The target is a NIL domain-containing protein from an unclassified Sphingopyxis.

Target sequence: MTRQFRIVAYPDPQTLPRIIGVFAQRSLIPATLAARLCDGMVQIEVGFDDLDPATAAIVTAKLHEAVLVASARCDVIENAEDGCGAPATPTAAAA

Starting nanobody, numbered sequentially along the chain: QVQLQESGGGLVQPGGSLRLSCAASGSTSGINAMGWYRQAPGKQRELVAAINRRGSTDYADSVKGRFTISRDNAKNTVYLQMNSLKPEDTAVYYCTAVLKTEPTPYWGQGTQVTVSS

A model of the two together, with the target as the first chain:
Amino acid sequence: MTRQFRIVAYPDPQTLPRIIGVFAQRSLIPATLAARLCDGMVQIEVGFDDLDPATAAIVTAKLHEAVLVASARCDVIENAEDGCGAPATPTAAAA
Amino acid sequence: QVQLQESGGGLVQPGGSLRLSCAASGSTSGINAMGWYRQAPGKQRELVAAINRRGSTDYADSVKGRFTISRDNAKNTVYLQMNSLKPEDTAVYYCTAVLKTEPTPYWGQGTQVTVSS
Repeated sequence: MTRQFRIVAYPDPQTLPRIIGVFAQRSLIPATLAARLCDGMVQIEVGFDDLDPATAAIVTAKLHEAVLVASARCDVIENAEDGCGAPATPTAAAA
Repeated sequence: QVQLQESGGGLVQPGGSLRLSCAASGSTSGINAMGWYRQAPGKQRELVAAINRRGSTDYADSVKGRFTISRDNAKNTVYLQMNSLKPEDTAVYYCTAVLKTEPTPYWGQGTQVTVSS
């Protein structure tokens, strides 16, 4: 089951190190990681191919404690890439 | 929806002080993070200070020791005390608020701070 953390954070040089540290402190290795500066905030997505719900809840709570994290949630993603697997099929076909 | 009302901007001499306020209203339950950004003419908007619901704070290096962010959770209000102001602090200051689980930040309309001798 693929889980994706979706994080909105303040743009500070320590933002990415602090956020990644939350996962590293629990010995978690992301399958995917993306970050973008968008309209004054850093939008961060961290994906895992197989993460148990209890650990996901603990990490989400830890993210909410960080001052540079403005918002965080963990979603269950269907048809997502499995990191190194085949990309998800686009739904850009005609209406 | 969250509405942000900023106040406290103005003209001040170098070395002076100002206190900015930003009150949130509307659907304010779940606001986790509040903060201040600024944008000077010709520059990118930059983070000045942030504070979470638990009172933890972060500051841009350029304002550390001179600016203090604080919040009143009961009033959903964030403050920025600006001391030892310099001409390079001249900017429009924007308040932000972000709900704990929603990705969309809310922005105030900005208040002008001008530091001029």

All structures and binding effects described here, however plausible, were computed rather than measured.

The first design made the swap Lys100Ser in the nanobody's CDR3 loop. The lysine rested against target His64, and its backbone hydrogen-bonded to target His64, Ser71 and Ala72. Versus the parent, meaning the best design so far, Lys100Ser was predicted to bind about equally well, and it was not kept. Serine only grazed target Ser71, so the lysine's contacts apparently mattered less than they seemed to.

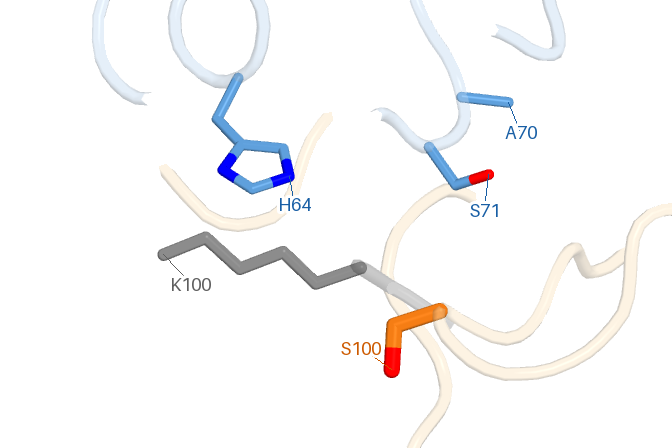
Lys100Ser, with the old side chain in gray, the new one in orange, and target His64, Ala70 and Ser71 in blue. In every panel, a dashed line is a polar contact in that particular model; the discussion ignores those that don't recur across predictions.

Asp58Tyr changed a CDR2 aspartate that lay against target Val67 and Leu68, close to the like charge of target Asp12. When the variant was compared with the parent, its predicted binding was judged better, and it became the new parent. Tyrosine kept the hydrophobic contacts while touching and hydrogen-bonding to Asp12, probably turning a repulsion into an attraction.

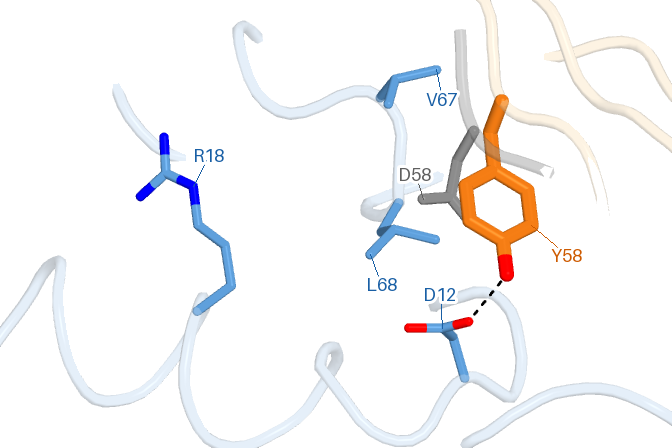
Asp58Tyr with target Asp12, Arg18, Val67 and Leu68.

Asn52Asp put a charge on a CDR2 residue that only brushed the target from His64 to Val67. Predicted binding trailed that of the parent, so asparagine stayed. Aspartate grazed just Val67, and binder Lys100 and Glu102 lost backbone hydrogen bonds to target Ala72 and Ser71, respectively. In this parent, the new charge seemed to find no partner.

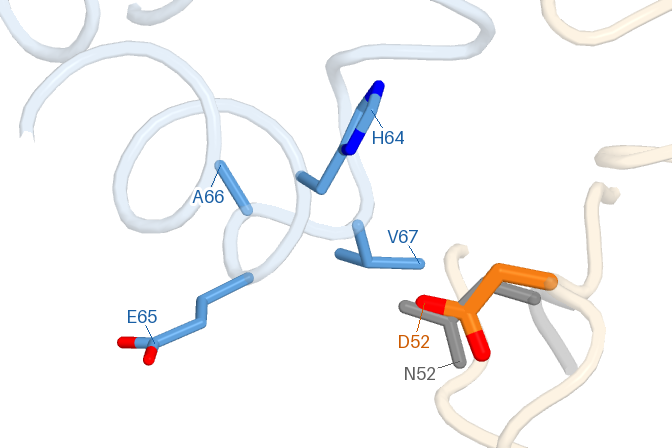
Asn52Asp beside target His64, Glu65, Ala66 and Val67.

Pro103Leu replaced a CDR3 proline that scarcely reached target Val8, Gln43 and Ser71. Versus the parent, it was predicted to bind better, and it was carried forward. Leucine settled against target Arg6, Val8 and Arg73, likely because its longer side chain could cover the valine and the nonpolar stems of the arginines. Backbone hydrogen bonds from binder Leu99 and Lys100 to Ser71, lost with Asp58Tyr, also returned.

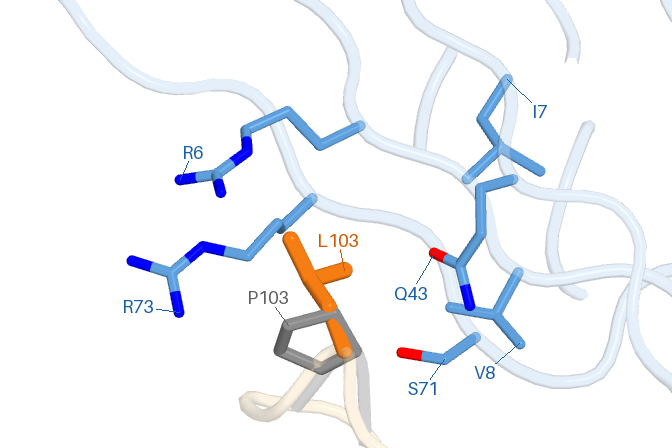
Pro103Leu among target Arg6, Val8, Gln43, Ser71 and Arg73.

In CDR1, Asn32Leu removed an asparagine that hydrogen-bonded to the backbone of target Ala70. Weighed against the parent, the design was judged worse in predicted binding and was dropped. Leucine touched target Ser71, but its side chain could not replace the hydrogen bond, a likely cost. A salt bridge from binder Arg45 to target Asp39 vanished too, as did the bonds from binder Leu99 and Lys100 to Ser71.

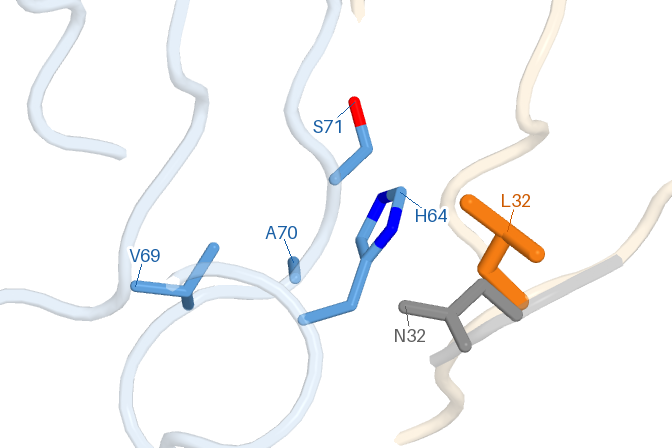
Asn32Leu near target His64, Val69, Ala70 and Ser71.

Tyr58Gly took away the ring that contacted target Asp12, Val67 and Leu68. Modelled binding fell behind that of the parent, and tyrosine was retained. Glycine made only faint contact with Val67. This suggested that tyrosine contributed through its own contacts, beyond removing the original negative charge.

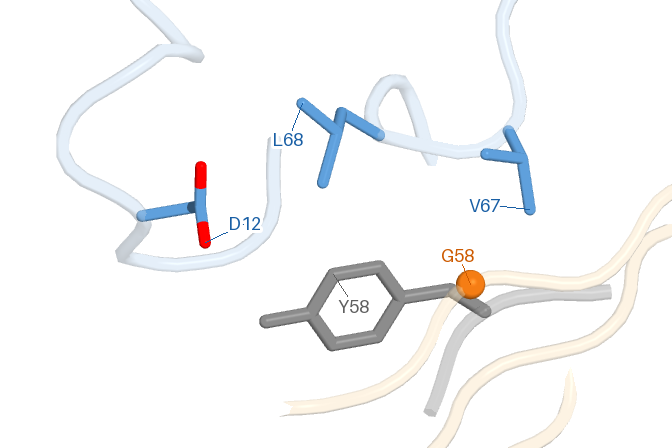
Tyr58Gly with target Asp12, Val67 and Leu68.

Arg54Ser shortened a CDR2 residue that formed a salt bridge with target Glu65. The design was predicted to bind about as well as the parent, which stayed in place. Serine had no steady contact with the target. The bridge may have been worth little, as is common where water competes for the charges. The bonds from binder Leu99 and Lys100 to target Ser71 disappeared here too, so their loss alone was a poor guide to outcome.

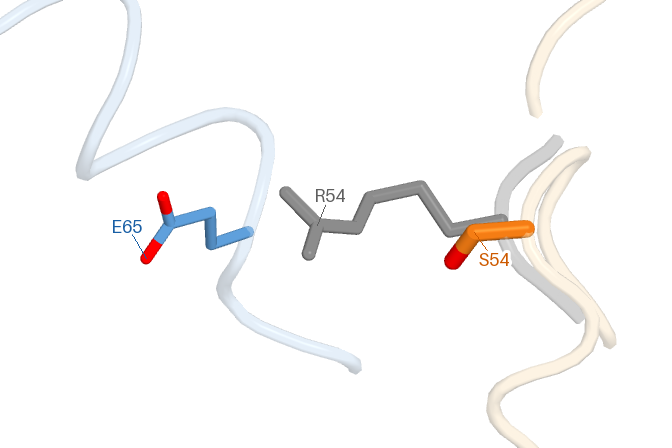
Arg54Ser and target Glu65.

Pro105Arg altered a CDR3 proline that sat against target Met41. Assessed against the parent, its predicted binding was judged far worse, and the swap was rejected. No reliable bound arrangement emerged, so there were no new contacts to interpret. A long, charged side chain may have fitted poorly beside methionine, or the loop may have needed proline's rigidity.

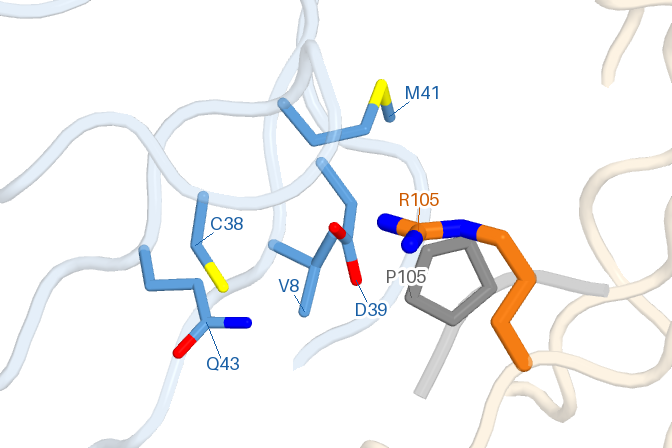
Pro105Arg near target Val8, Cys38, Asp39, Met41 and Gln43.

Ser56Trp enlarged a CDR2 serine that touched target Val67. Computed binding trailed that of the parent, so serine remained. Tryptophan reached target Glu65 as well as Val67, and this wider contact did not explain the decline. Its bulk may have been awkward to accommodate.

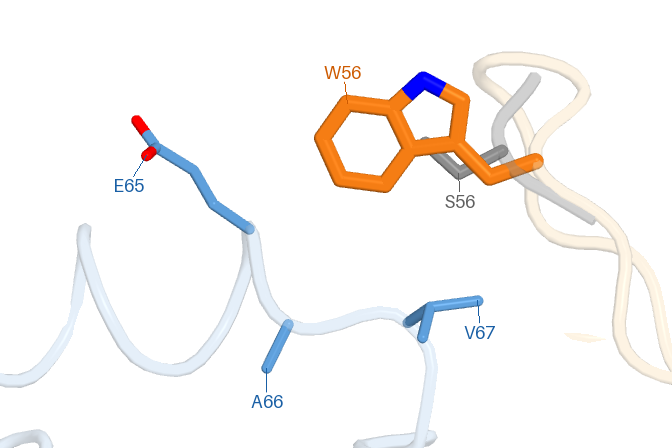
Ser56Trp beside target Glu65, Ala66 and Val67.

Ala50Leu lengthened a CDR2 side chain resting on target Tyr10. Versus the parent, it was predicted to bind worse and was set aside. Leucine still met Tyr10, but nearby contacts shifted: binder Ala33 left target Ala70, while binder Asn32 gained a hydrogen bond to the backbone of target His64. Alanine's small size probably allowed a closer fit around Tyr10.

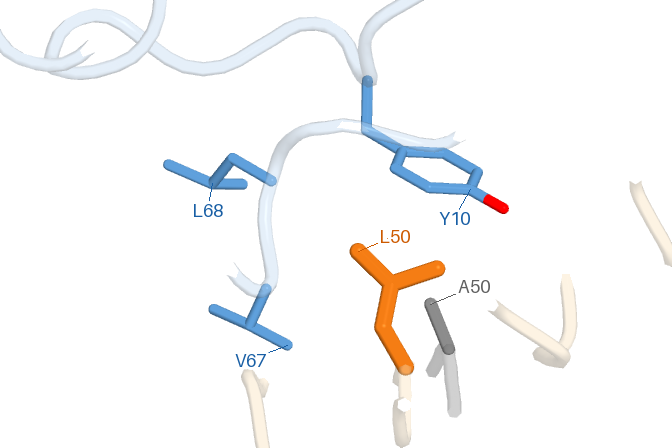
Ala50Leu with target Tyr10, Val67 and Leu68.

Val98Tyr changed a CDR3 valine that leaned on target Ala70. Set against the parent, the variant was judged better in predicted binding and took its place. Tyrosine spanned target Val8, Met41, Ala70 and Ser71, a largely nonpolar strand surface that plausibly suited a broad ring. Among other shifts, Tyr37 in the binder's framework moved its hydrogen bond from the backbone of target Gly40 to that of Asp39.

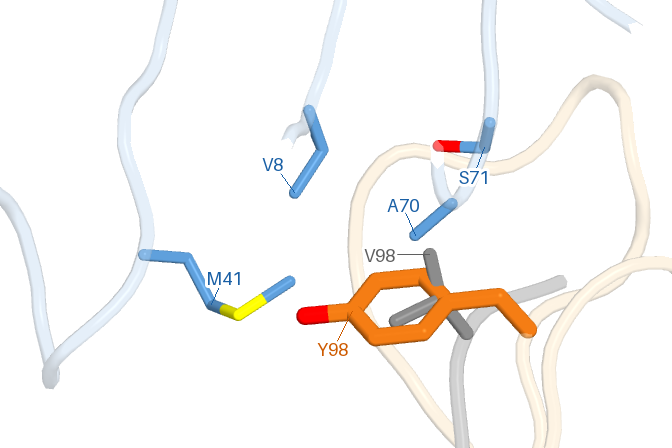
Val98Tyr with target Val8, Met41, Ala70 and Ser71.

Tyr98Leu then exchanged the ring on that surface for a branched side chain. Predicted binding fell short of the parent's, and tyrosine stayed. Leucine held on to target Val8, Ala70 and Ser71 but missed Met41. Valine had missed it too, which pointed to reaching Met41 as part of tyrosine's advantage.

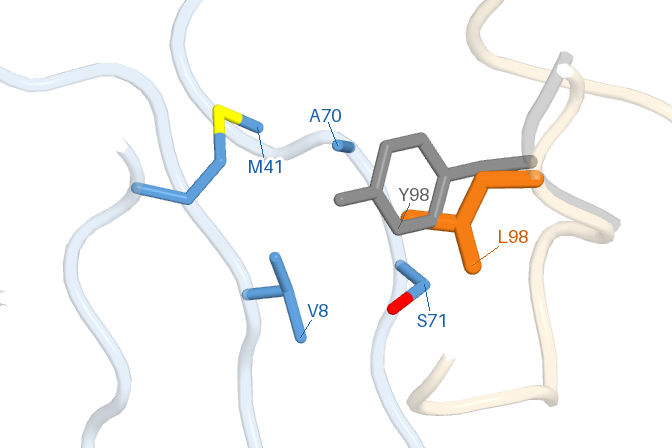
Tyr98Leu with target Val8, Met41, Ala70 and Ser71.

Leu99Asn made the next CDR3 residue polar, at a position that only skimmed target Ser71. Versus the parent, it was expected to bind about equally well, and it was not adopted. Asparagine skimmed Ser71 too, so this side chain appeared to matter little to the interface.

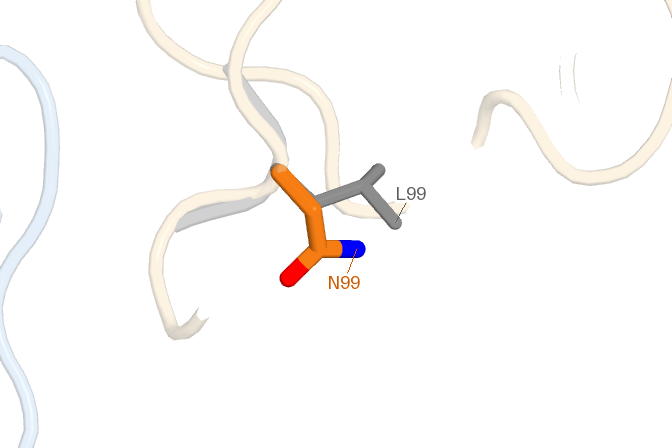
Leu99Asn, with no target residue near enough to be drawn.

Tyr98Lys placed a positive charge where the ring covered target Val8, Met41, Ala70 and Ser71. In comparison with the parent, predicted binding was judged far worse, and the design was discarded. The complex could not be modelled with confidence. A plausible cause was the cost of burying a charge against a mostly hydrophobic patch.

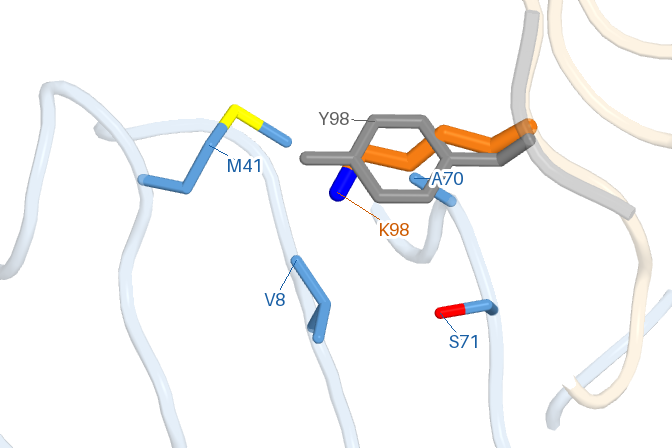
Tyr98Lys with target Val8, Met41, Ala70 and Ser71.

Tyr58Asp restored the starting residue at a position where tyrosine now lay against target Tyr10 and Pro11. Modelled binding trailed far behind that of the parent, which was kept. Aspartate touched Tyr10 but lost Pro11 and again sat near target Asp12, probably combining poorer packing with charge repulsion.

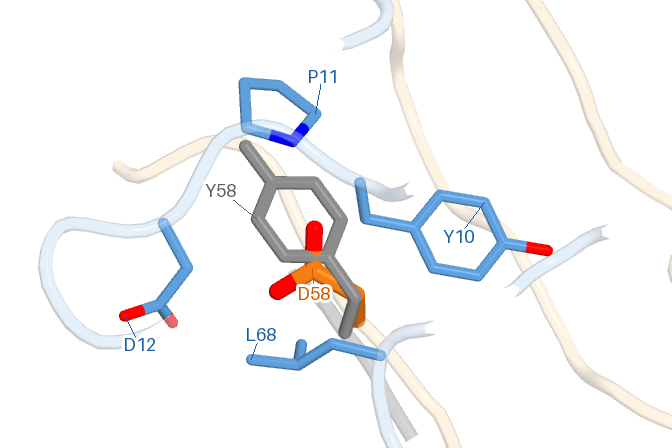
Tyr58Asp near target Tyr10, Pro11, Asp12 and Leu68.

Tyr58Leu put an aliphatic side chain in place of the same ring on target Tyr10 and Pro11. Versus the parent, it was predicted to bind far worse and was dropped. Leucine contacted target Tyr10 and Leu68, but neither it nor binder Leu47 now lay against Pro11. Hydrophobicity alone seemed insufficient, and the results with glycine, aspartate and leucine together implied a preference for tyrosine's flat ring and reach.

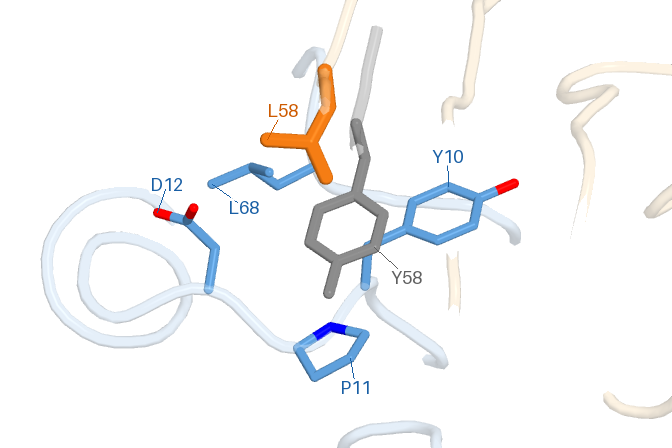
Tyr58Leu near target Tyr10, Pro11, Asp12 and Leu68.

Asn52Asp came up again, now in a parent carrying Leu103 and Tyr98, where the asparagine lightly touched target Ala66 and Val69. Evaluated against this parent, its predicted binding was judged better, and the swap was kept. Aspartate hydrogen-bonded to the backbone of target Leu68, binder Ser56 moved from target Val67 to Leu68, and binder Ala33 and Leu47 gained contact with target Tyr10. The intervening swaps may have repositioned CDR2 enough to give the carboxylate the partner it had lacked before.

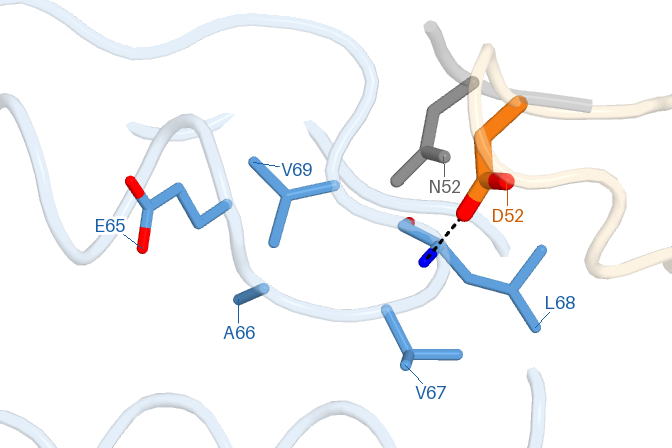
Asn52Asp beside the target stretch from Glu65 to Val69.

Thr57Gly removed a CDR2 side chain at a position in marginal contact with target Leu68. Predicted binding resembled that of the parent, so threonine stayed. Glycine's contact with Leu68 was just as marginal, consistent with a position that contributed little.

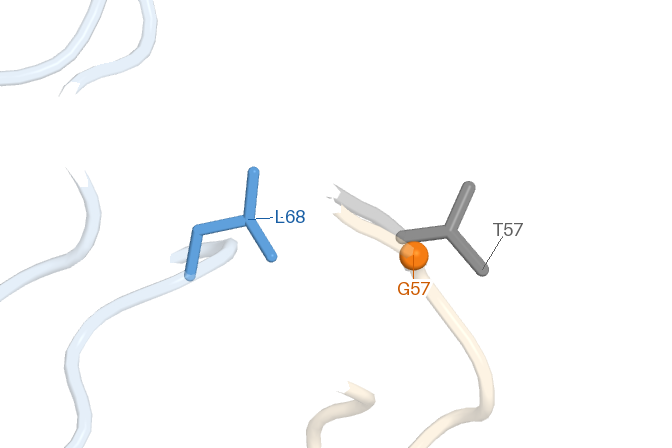
Thr57Gly and target Leu68.

The best design overall combined Asn52Asp, Asp58Tyr, Val98Tyr and Pro103Leu. Its interface was modelled with confidence, and it was predicted to bind far better than the starting nanobody.

Final sequence: QVQLQESGGGLVQPGGSLRLSCAASGSTSGINAMGWYRQAPGKQRELVAAIDRRGSTYYADSVKGRFTISRDNAKNTVYLQMNSLKPEDTAVYYCTAYLKTELTPYWGQGTQVTVSS

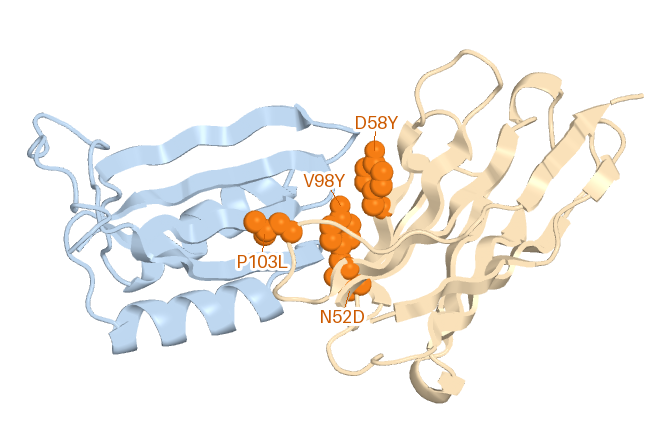
The whole final complex, with the target in pale blue, the binder in pale orange and the side chains that differ from the start as orange spheres.

For this target, the predictions favored broad contact with two largely nonpolar patches. On the target's strands, they preferred tyrosine at binder position 98, covering Val8, Met41 and Ala70, and leucine at binder position 103, against Arg6, Val8 and Arg73. On the target's loops, they preferred tyrosine at binder position 58, against Tyr10, Pro11 and Leu68. Around these anchors, they favored short polar side chains that could hydrogen-bond to the target backbone: binder Asn32 and, only once the CDR3 swaps were present, Asp52. Compact residues suited binder positions 50, 56 and 105, while positions 54, 57, 99 and 100 each tolerated the one swap tried.

The predictions argued against added bulk at binder positions 50 and 56 and against a nonpolar replacement at 32. They argued most strongly against a positive charge near target Met41, at binder position 98 or 105, and against giving up binder Tyr58, whether for leucine or for an aspartate beside target Asp12.